# Mutating a minibinder against a pirin family protein

Target, a pirin family protein (possibly one domain of it): MIRIQRADERYPGGDPAAGIDTRHAFSFGPHYDPDNLRFGSLIACNEERLAPGAGFDEHPHSHTEIVTWVVEGELTHRDSTGRATLVRAGDLQHLSAAAGVRHVERNDADAPLTFVQMWLAPLSFGGEPAYEVVRGDGGDLAYELPGATLRVHRLKSGERAPLPDADFVYAHVTRGTVRLGTEELTPGDAARTTDEKGLDLLATGDAEVLVWEMRRAF

Starting minibinder, 66 residues: SEEELIEKGEKVIKEFAKEHGYELIQILLLDDGLGDFDLVALAKDGDIIKFLRWTVYKNGTIILPR

Backbone model:
């Protein structure tokens, strides 16, 4: 099964007066659809646009894997352990909340910040909070969680990226245009595939796509 | 307080799961940093996996799963 969610079908969120523009792929807060609560273990995929000086004050997470991909600009992350980190365009961060963590996420720069933050239900519970940043080198990137793998594809026009043969695949376009079969996907569009094989993405211009491969566990 | 609201929401979820005979696996806290949050119950009804979502508002209102 293949389903497409277009960028304009996302739920608006954030706080525009505070310089925070959020687009939710899944139900959150006042935006509720019982048929759109998750896909596989993915329970959120939020595009965030933060004006200079905007950000999210200290807030908690628990029992959630939080993976962030910075598209443009730089993100300041501080957590309850006192660790402060800059995460720049092309970097990925992973925060494993475990029983609980608090963190701050802000744009302390003087230019716009765009990032995609993805929340996954973990396969197992327990352990300690953990934090990791993977610094990109401008090429493709892979990041593995128990039961799920994120791949970031940076494609030149005419290049193909295979979609995994997996229980659940979630593909989110951050830049440019790709084609899945007869469907053209542009920035903010996502494809959700269940039990598909032999699929690929064809870049019809230079593109960047986030691809989650997820094992059936939920 | 935020901690009190989280505890209140968790109590509501545990009672809901007990009332429906669900096996509660875990409660996930989803907070976007803007003062309201969702709690997700990962639960089993027999062999069926359920993701049940409550929204908790700053004023203490809890919206039940829909």
């Amino acid at each position: 099964m293949i389903r497409i969610q277009r960028a304009d079908e996302r739920y608006p969120g954030g706080d525009p007066a505070a310089g925070i523009d959020t687009r939710h792929a899944f139900s959150f807060g006042p935006h509720y659809d019982p048929d759109n609560l998750r896909f596989g273990s993915l329970i959120a995929c939020n595009e965030e646009r933060l004006a200079p000086g905007a950000g999210f004050d200290e807030h908690p997470h628990s029992h959630t894997e939080i993976v962030t991909w910075v598209v443009e600009g730089e993100l300041t992350h501080r957590d309850s352990t006192g660790r402060a980190t800059l995460v720049r365009a092309g970097d990925l961060q992973h925060l494993s909340a475990a029983a609980g963590v608090r963190h701050v996420e802000r744009n302390d720069a003087d230019a716009p910040l765009t990032f995609v933050q993805m929340w996954l239900a973990p396969l197992s519970f327990g352990g300690e909070p953990a934090y990791e940043v993977v610094r990109g080198d401008g090429g493709d990137l892979a990041y593995e969680l128990p039961g799920a793998t994120l791949r970031v594809h940076r494609l030149k026009s005419g290049e193909r990226a295979p979609l995994p043969d997996a229980d659940f695949v979630y593909a989110h376009v951050t830049r440019g245009t790709v084609r899945l079969g007869t469907e053209e996907l542009t920035p903010g569009d996502a494809a959700r595939t269940t039990d598909e094989k032999g699929l690929d993405l064809l870049a019809t211009g230079d593109a960047e796509v986030l691809v989650w491969e997820m094992r059936r566990a939920f | 307080s935020e901690e009190e609201l989280i505890e209140k929401g968790e109590k509501v979820i545990k009672e809901f799961a007990k009332e429906h005979g669900y096996e509660l696996i875990q409660i996930l806290l989803l907070d976007d940093g803007l003062g309201d949050f969702d709690l997700v119950a990962l639960a089993k009804d027999g062999d069926i996996i359920k993701f049940l979502r409550w929204t908790v508002y700053k004023n203490g209102t809890i919206i039940l799963p829909r």

The binder's first strand ran alongside target residues H59 to H63, with a main-chain hydrogen bond between binder L29 and target S62. The loop after that strand reached toward an aromatic region formed by target F28, F56 and W119. The binder's second and third strands met a target loop around G29 and a hydrophobic flank that included target I43, F125 and F218.

All structures and binding effects here were computed rather than measured, so they may be mistaken. Each variant was made from the incumbent, meaning the best design up to that point, and compared with it. Mutations and unlabelled residues belong to the binder.

## The central loop and its neighboring strands

Q26N/D32Y/L34F sent computed binding sharply down. The shorter N26 kept target H63 but no longer reached target F125. In the loop, Y32 added target G29 to the existing contact with target F28, and F34 added target D15 and I20. Meanwhile the D31 backbone lost its hydrogen bond to target H61, and D38 left target F28. The new rings may have gained their contacts by displacing nearby parts of the binder.

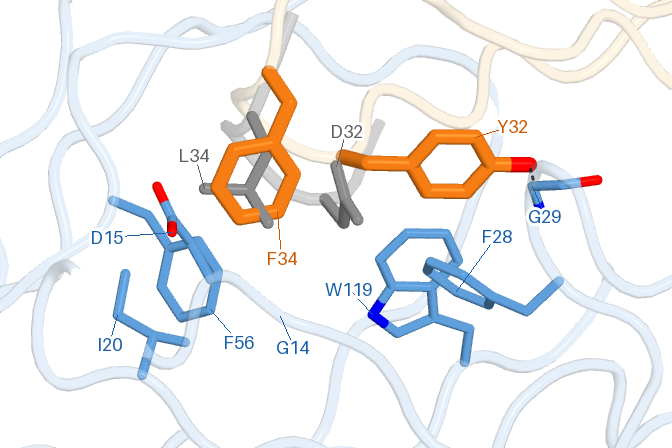
L34F and D32Y near target G14, D15, I20, F28 and F56, with old side chains gray, new ones orange and target residues blue. In every panel, a dashed line is a polar contact in that particular model; the text follows the consensus of the predictions, so the two can differ.

With I25V/T55S/R66V, the ranking was essentially unchanged, and the starting design stayed. V25 still lay against target F125, and position 66 remained at the fringe. S55 kept a hydroxyl and, like threonine, bonded to the backbone of target G29. The bond from D31 to target H61 disappeared here too, so its loss alone seems a poor explanation for a drop.

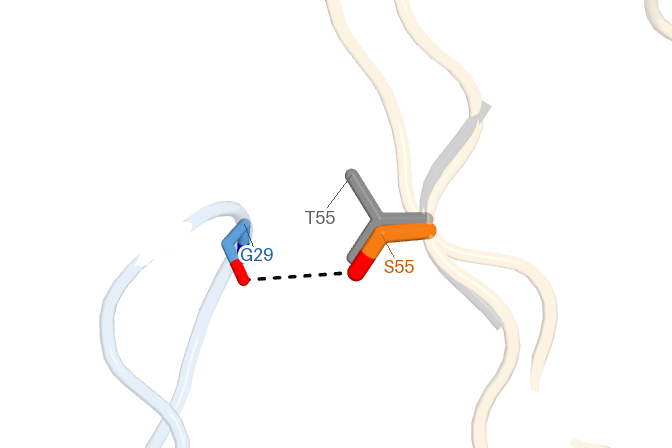
T55S beside target G29.

D31N/G33H/F51M was predicted to bind worse. N31 stayed against target H59 and P60 without the backbone bond to target H61. H33 gained a hydrogen bond to target H59, and M51, on the third strand, added target F218. These contacts do not readily explain the decline, though losing a flexible loop glycine may have carried a cost.

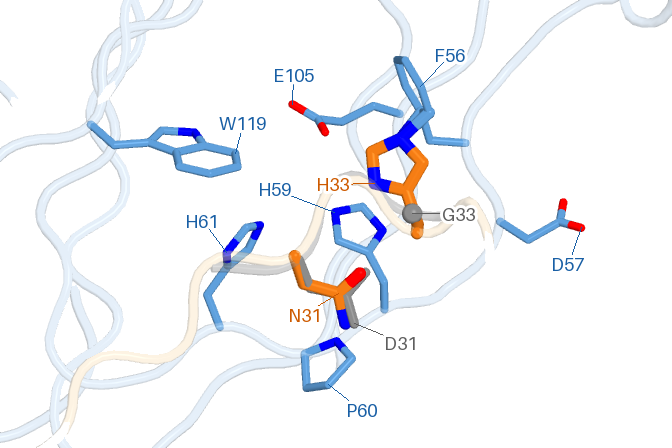
D31N and G33H near target F56, H59, P60 and H61.

E2V/L29F/I49V ranked worse. Valine in the first helix could not keep the salt bridge between E2 and target R102, and the smaller V49 only grazed target F218. F29 preserved the main-chain bond to target S62, but I25 and L42 both came away from target F125. Lost charge pairing and a looser hydrophobic flank were both plausible causes.

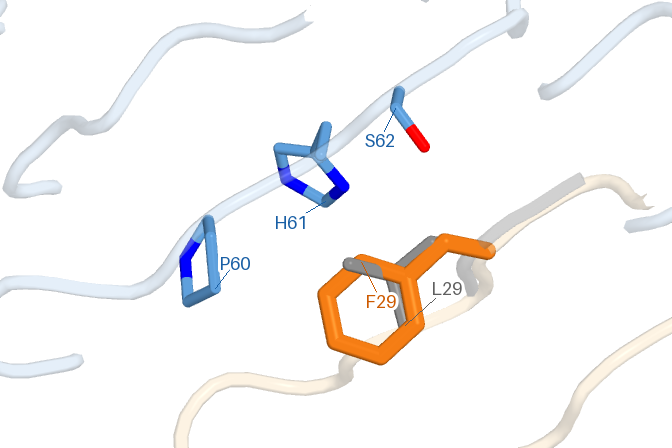
L29F alongside target P60, H61 and S62.

For G33A/D38E/F51Y, computed binding went down. A33 settled against target F56, D57 and H59, and Y51 added target A121. On the second strand, however, the longer E38 left target F28, while R53 and T55 lost their bonds to the backbone of target L37 and G29, respectively. The sheet may have fitted less closely against those target loops.

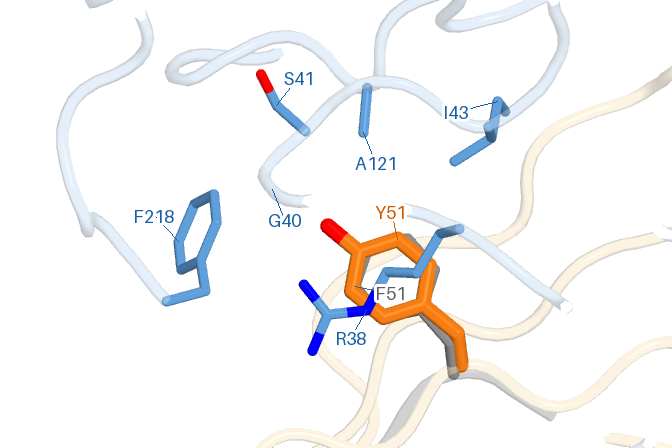
F51Y among target R38, I43, A121 and F218.

The pair D38P/R53W was predicted to weaken binding. Proline gave up the hydrogen bond to target G29. Tryptophan exchanged arginine's bonds to the backbone of target S27 and L37 for packing against those residues and target F28 and Y32. Farther away, L29 lost its main-chain pairing with target S62. The added surface apparently did not repay the missing hydrogen bonds.

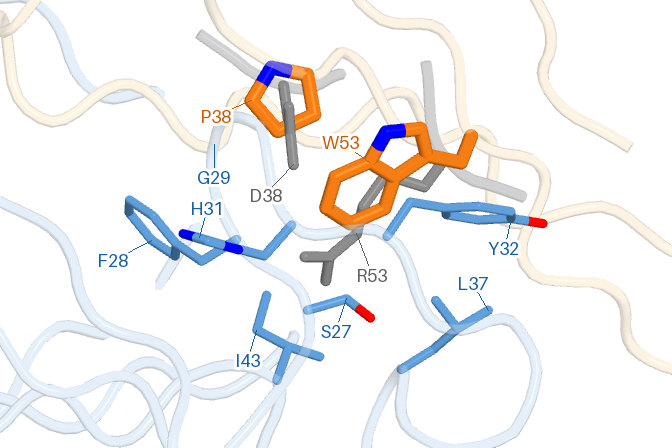
R53W and D38P near target S27, F28, G29, Y32 and L37.

## The aromatic pocket and the first strand

D32M/I63R ranked better and became the incumbent. Aspartate had touched only target F28, whereas methionine reached target H24, F28, F56 and W119. A flexible, nonpolar side chain should suit that ring-lined pocket better than a carboxylate, which is costly to remove from water. On the fourth strand, R63 made a new contact with target Y32, so this variant alone could not assign the credit.

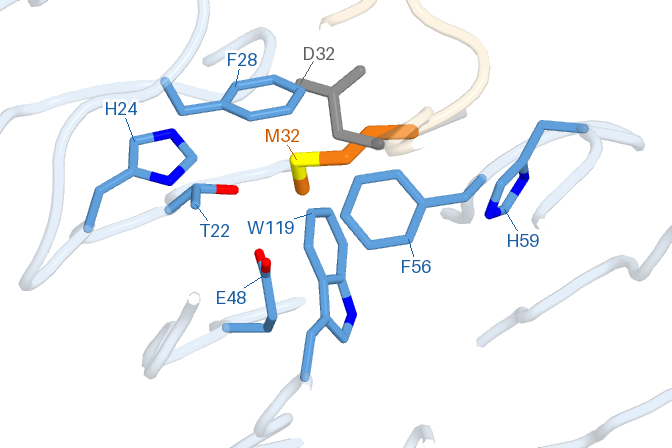
D32M among target H24, F28, F56 and W119.

L30I/M32L/L34M was far inferior by the score. I30 retained target I43 and W119 and added F28, but L32 lay against target F28 and G29, away from the rest of the pocket. M34 lost target G14 and F56. Although each swap looked conservative, together they seem to have repositioned the loop.

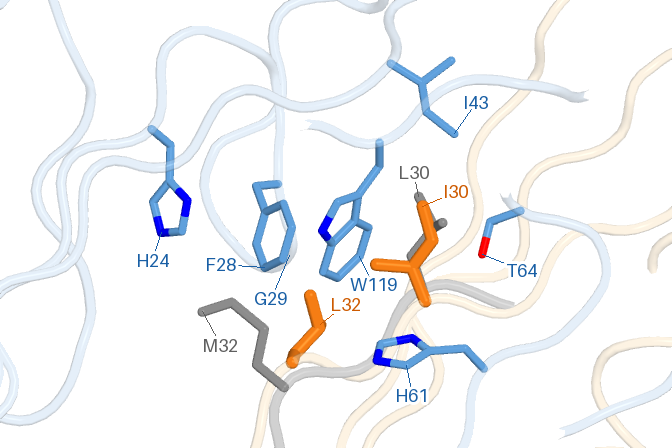
M32L and L30I near target F28, G29, I43 and W119.

Computed binding went up with Q26I/D31S, and both mutations were carried forward. I26 covered target H63 and F125, as glutamine had, but with a nonpolar surface. S31 kept the backbone bond to target H61 and touched target H59 as well as P60, while L28 gained target P122. Better hydrophobic matching at 26, a smaller uncharged residue at 31, or both may have helped.

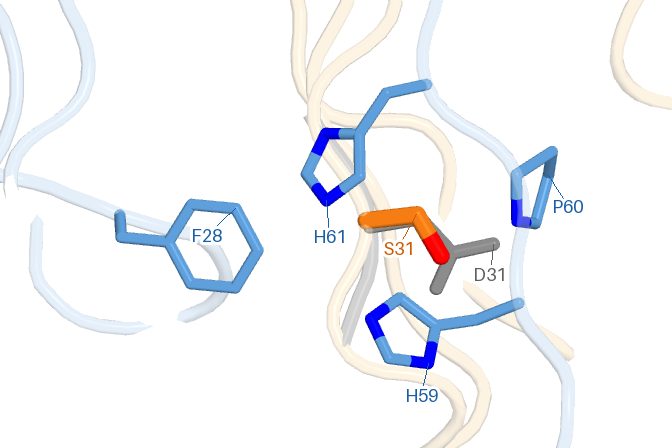
D31S beside target H59, P60 and H61.

E2R/S31E was predicted to bind much worse. Reversing the charge at position 2 removed the salt bridge to target R102 and the contact with target P60. E31 lost target H59 and the bond to target H61, and neighboring L29 loosened from target H61 and S62. Charge repulsion and a long acidic side chain on the pairing strand could each have contributed.

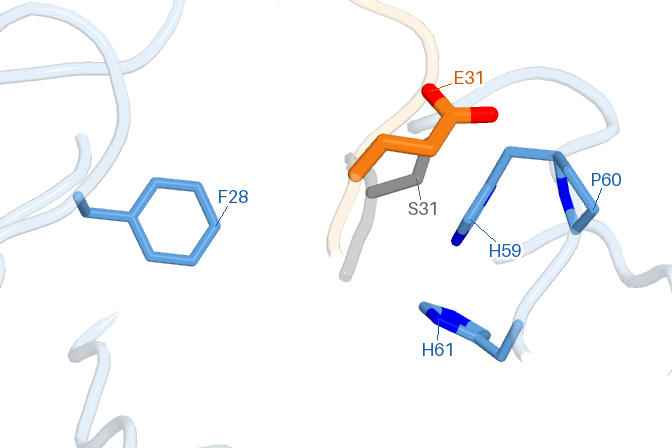
S31E beside target H59, P60 and H61.

L30N/Y57F/P65K was predicted to strengthen binding and took over as incumbent. Leucine had rested on target I43, T64 and W119; asparagine gave up target I43 but formed hydrogen bonds to target H61 and T64, suggesting that this spot had polar partners to satisfy. S31 gained a main-chain bond with target P60. F57 closed onto target P30, and K65, near the C terminus, bonded to the backbone of target G29 and H31 while lying against target Y32 and L37, where proline had scarcely made contact. None of these mutations was tested alone.

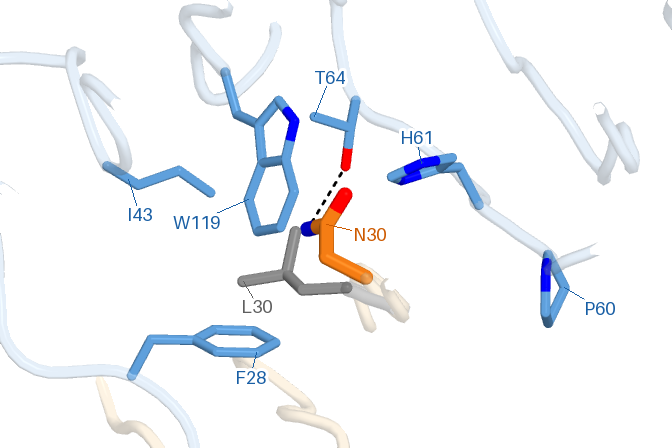
L30N among target I43, H61, T64 and W119.

L28E/L34S/I49E ranked far worse. The glutamates put charge against nonpolar target residues, A121 for E28 and F218 for E49, and E28 lost target P122. S34 let go of target G14, while M32 withdrew from target H24, F56 and W119. Both partly buried charge and the vacated pocket were likely penalties.

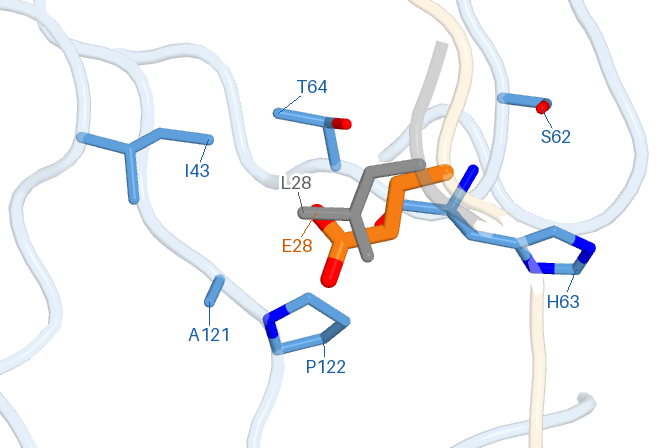
L28E near target H63, A121 and P122.

With I26S/S31T/F37N, computed binding fell steeply. S26 lost target H63, and N37 lost phenylalanine's slight contact with target F28. T31 no longer paired with the backbone of target P60, and N30 lost its bond to target H61. Threonine's branched side chain may have fitted this stretch poorly, although its effect was not isolated.

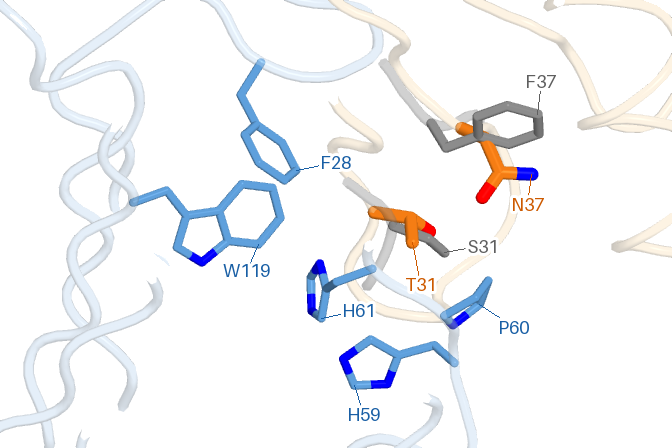
S31T and F37N near target F28, H59, P60 and H61.

## The outer strands and the pocket rim

E2R/F51V/R63E came out far inferior by the score. R2 found the backbone of target E58 but again sacrificed the salt bridge to target R102. V51 kept target R38 while losing I43 and F218, probably because it was too short to span the flank. E63 lost its contact with target Y32.

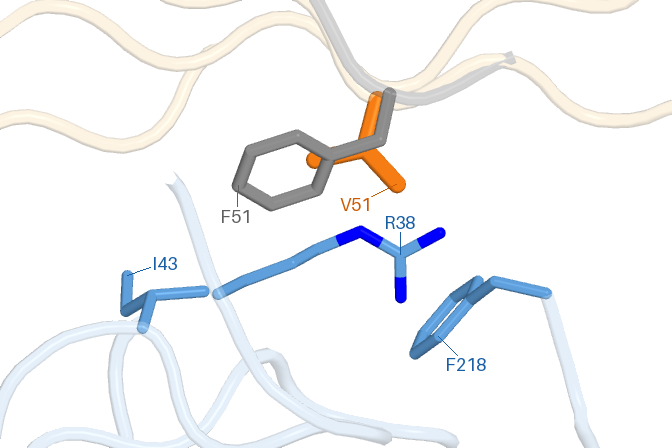
F51V facing target R38, I43 and F218.

M32L/R63I left predicted binding about level, and the incumbent was retained. I63 made no stable contact with target Y32 or its neighbors. L32 lost target H24 but this time held target F28, F56 and W119. Leucine could therefore occupy the pocket, which suggests that the earlier drop with M32L depended on the surrounding residues.

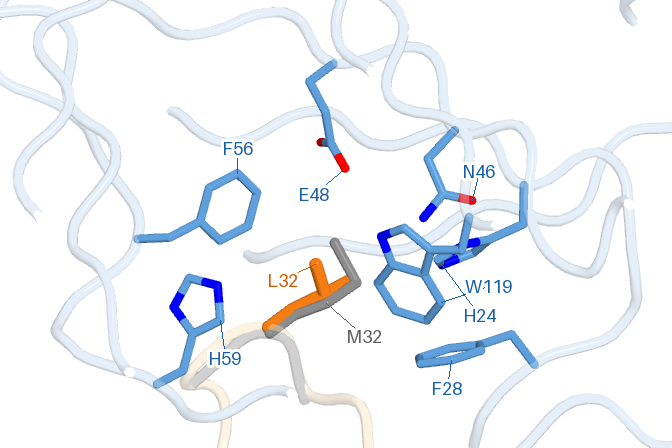
M32L among target H24, F28, F56 and W119.

T55N/R63Y ranked about the same as the incumbent and was not adopted. N55 still touched target G29 but no longer bonded to its backbone, and D38 lost its bond there too. Y63 lay against target Y32 as arginine had. This edge of the interface appeared fairly tolerant.

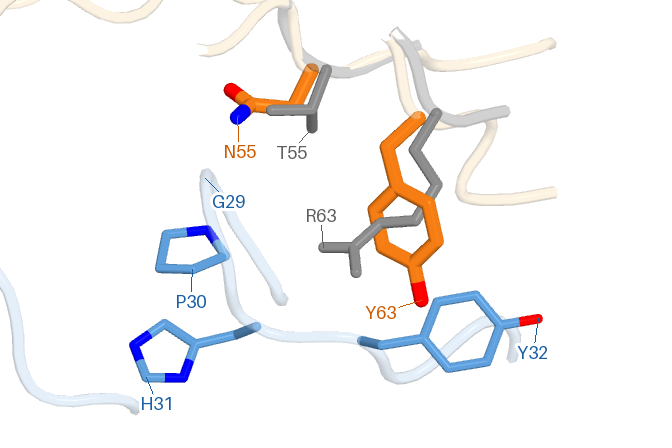
T55N and R63Y near target G29, P30, H31 and Y32.

## The whole interface

The best design overall carried Q26I/L30N/D31S/D32M/Y57F/I63R/P65K. It ranked far better than the start, and its interface was predicted with confidence.

Final sequence: SEEELIEKGEKVIKEFAKEHGYELIIILLNSMGLGDFDLVALAKDGDIIKFLRWTVFKNGTIRLKR

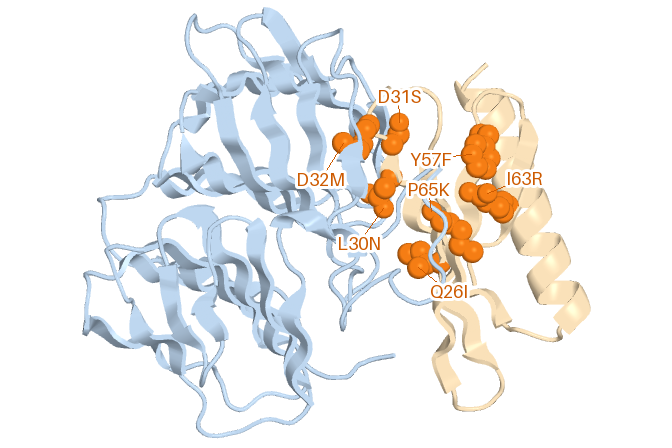
The final complex, with the target pale blue, the binder pale orange and side chains that differ from the start as orange spheres.

The predictions favored a first strand paired with target P60 and S62 through the backbone at positions 31 and 29. That arrangement went with a small serine at 31 and an asparagine at 30 bonding to target H61 and T64. They also favored methionine at 32 in the aromatic pocket, with leucine tolerated in one setting. Nonpolar side chains at 25, 26, 28, 42, 49 and 51 covered the hydrophobic flank, E2 paired with target R102, and R53 and K65 donated hydrogen bonds to exposed target backbone. Positions 55, 63 and 66 appeared less demanding.

Because mutations came in groups, the warnings are inferences. The predictions disfavored variants that removed the acid at 2, put charge at 28 or 49, shortened 26, replaced S31 with a larger residue, or substituted G33, L34, D38 or F51. Added bulk was a poor trade when it came with lost strand pairing, even where it made new contacts.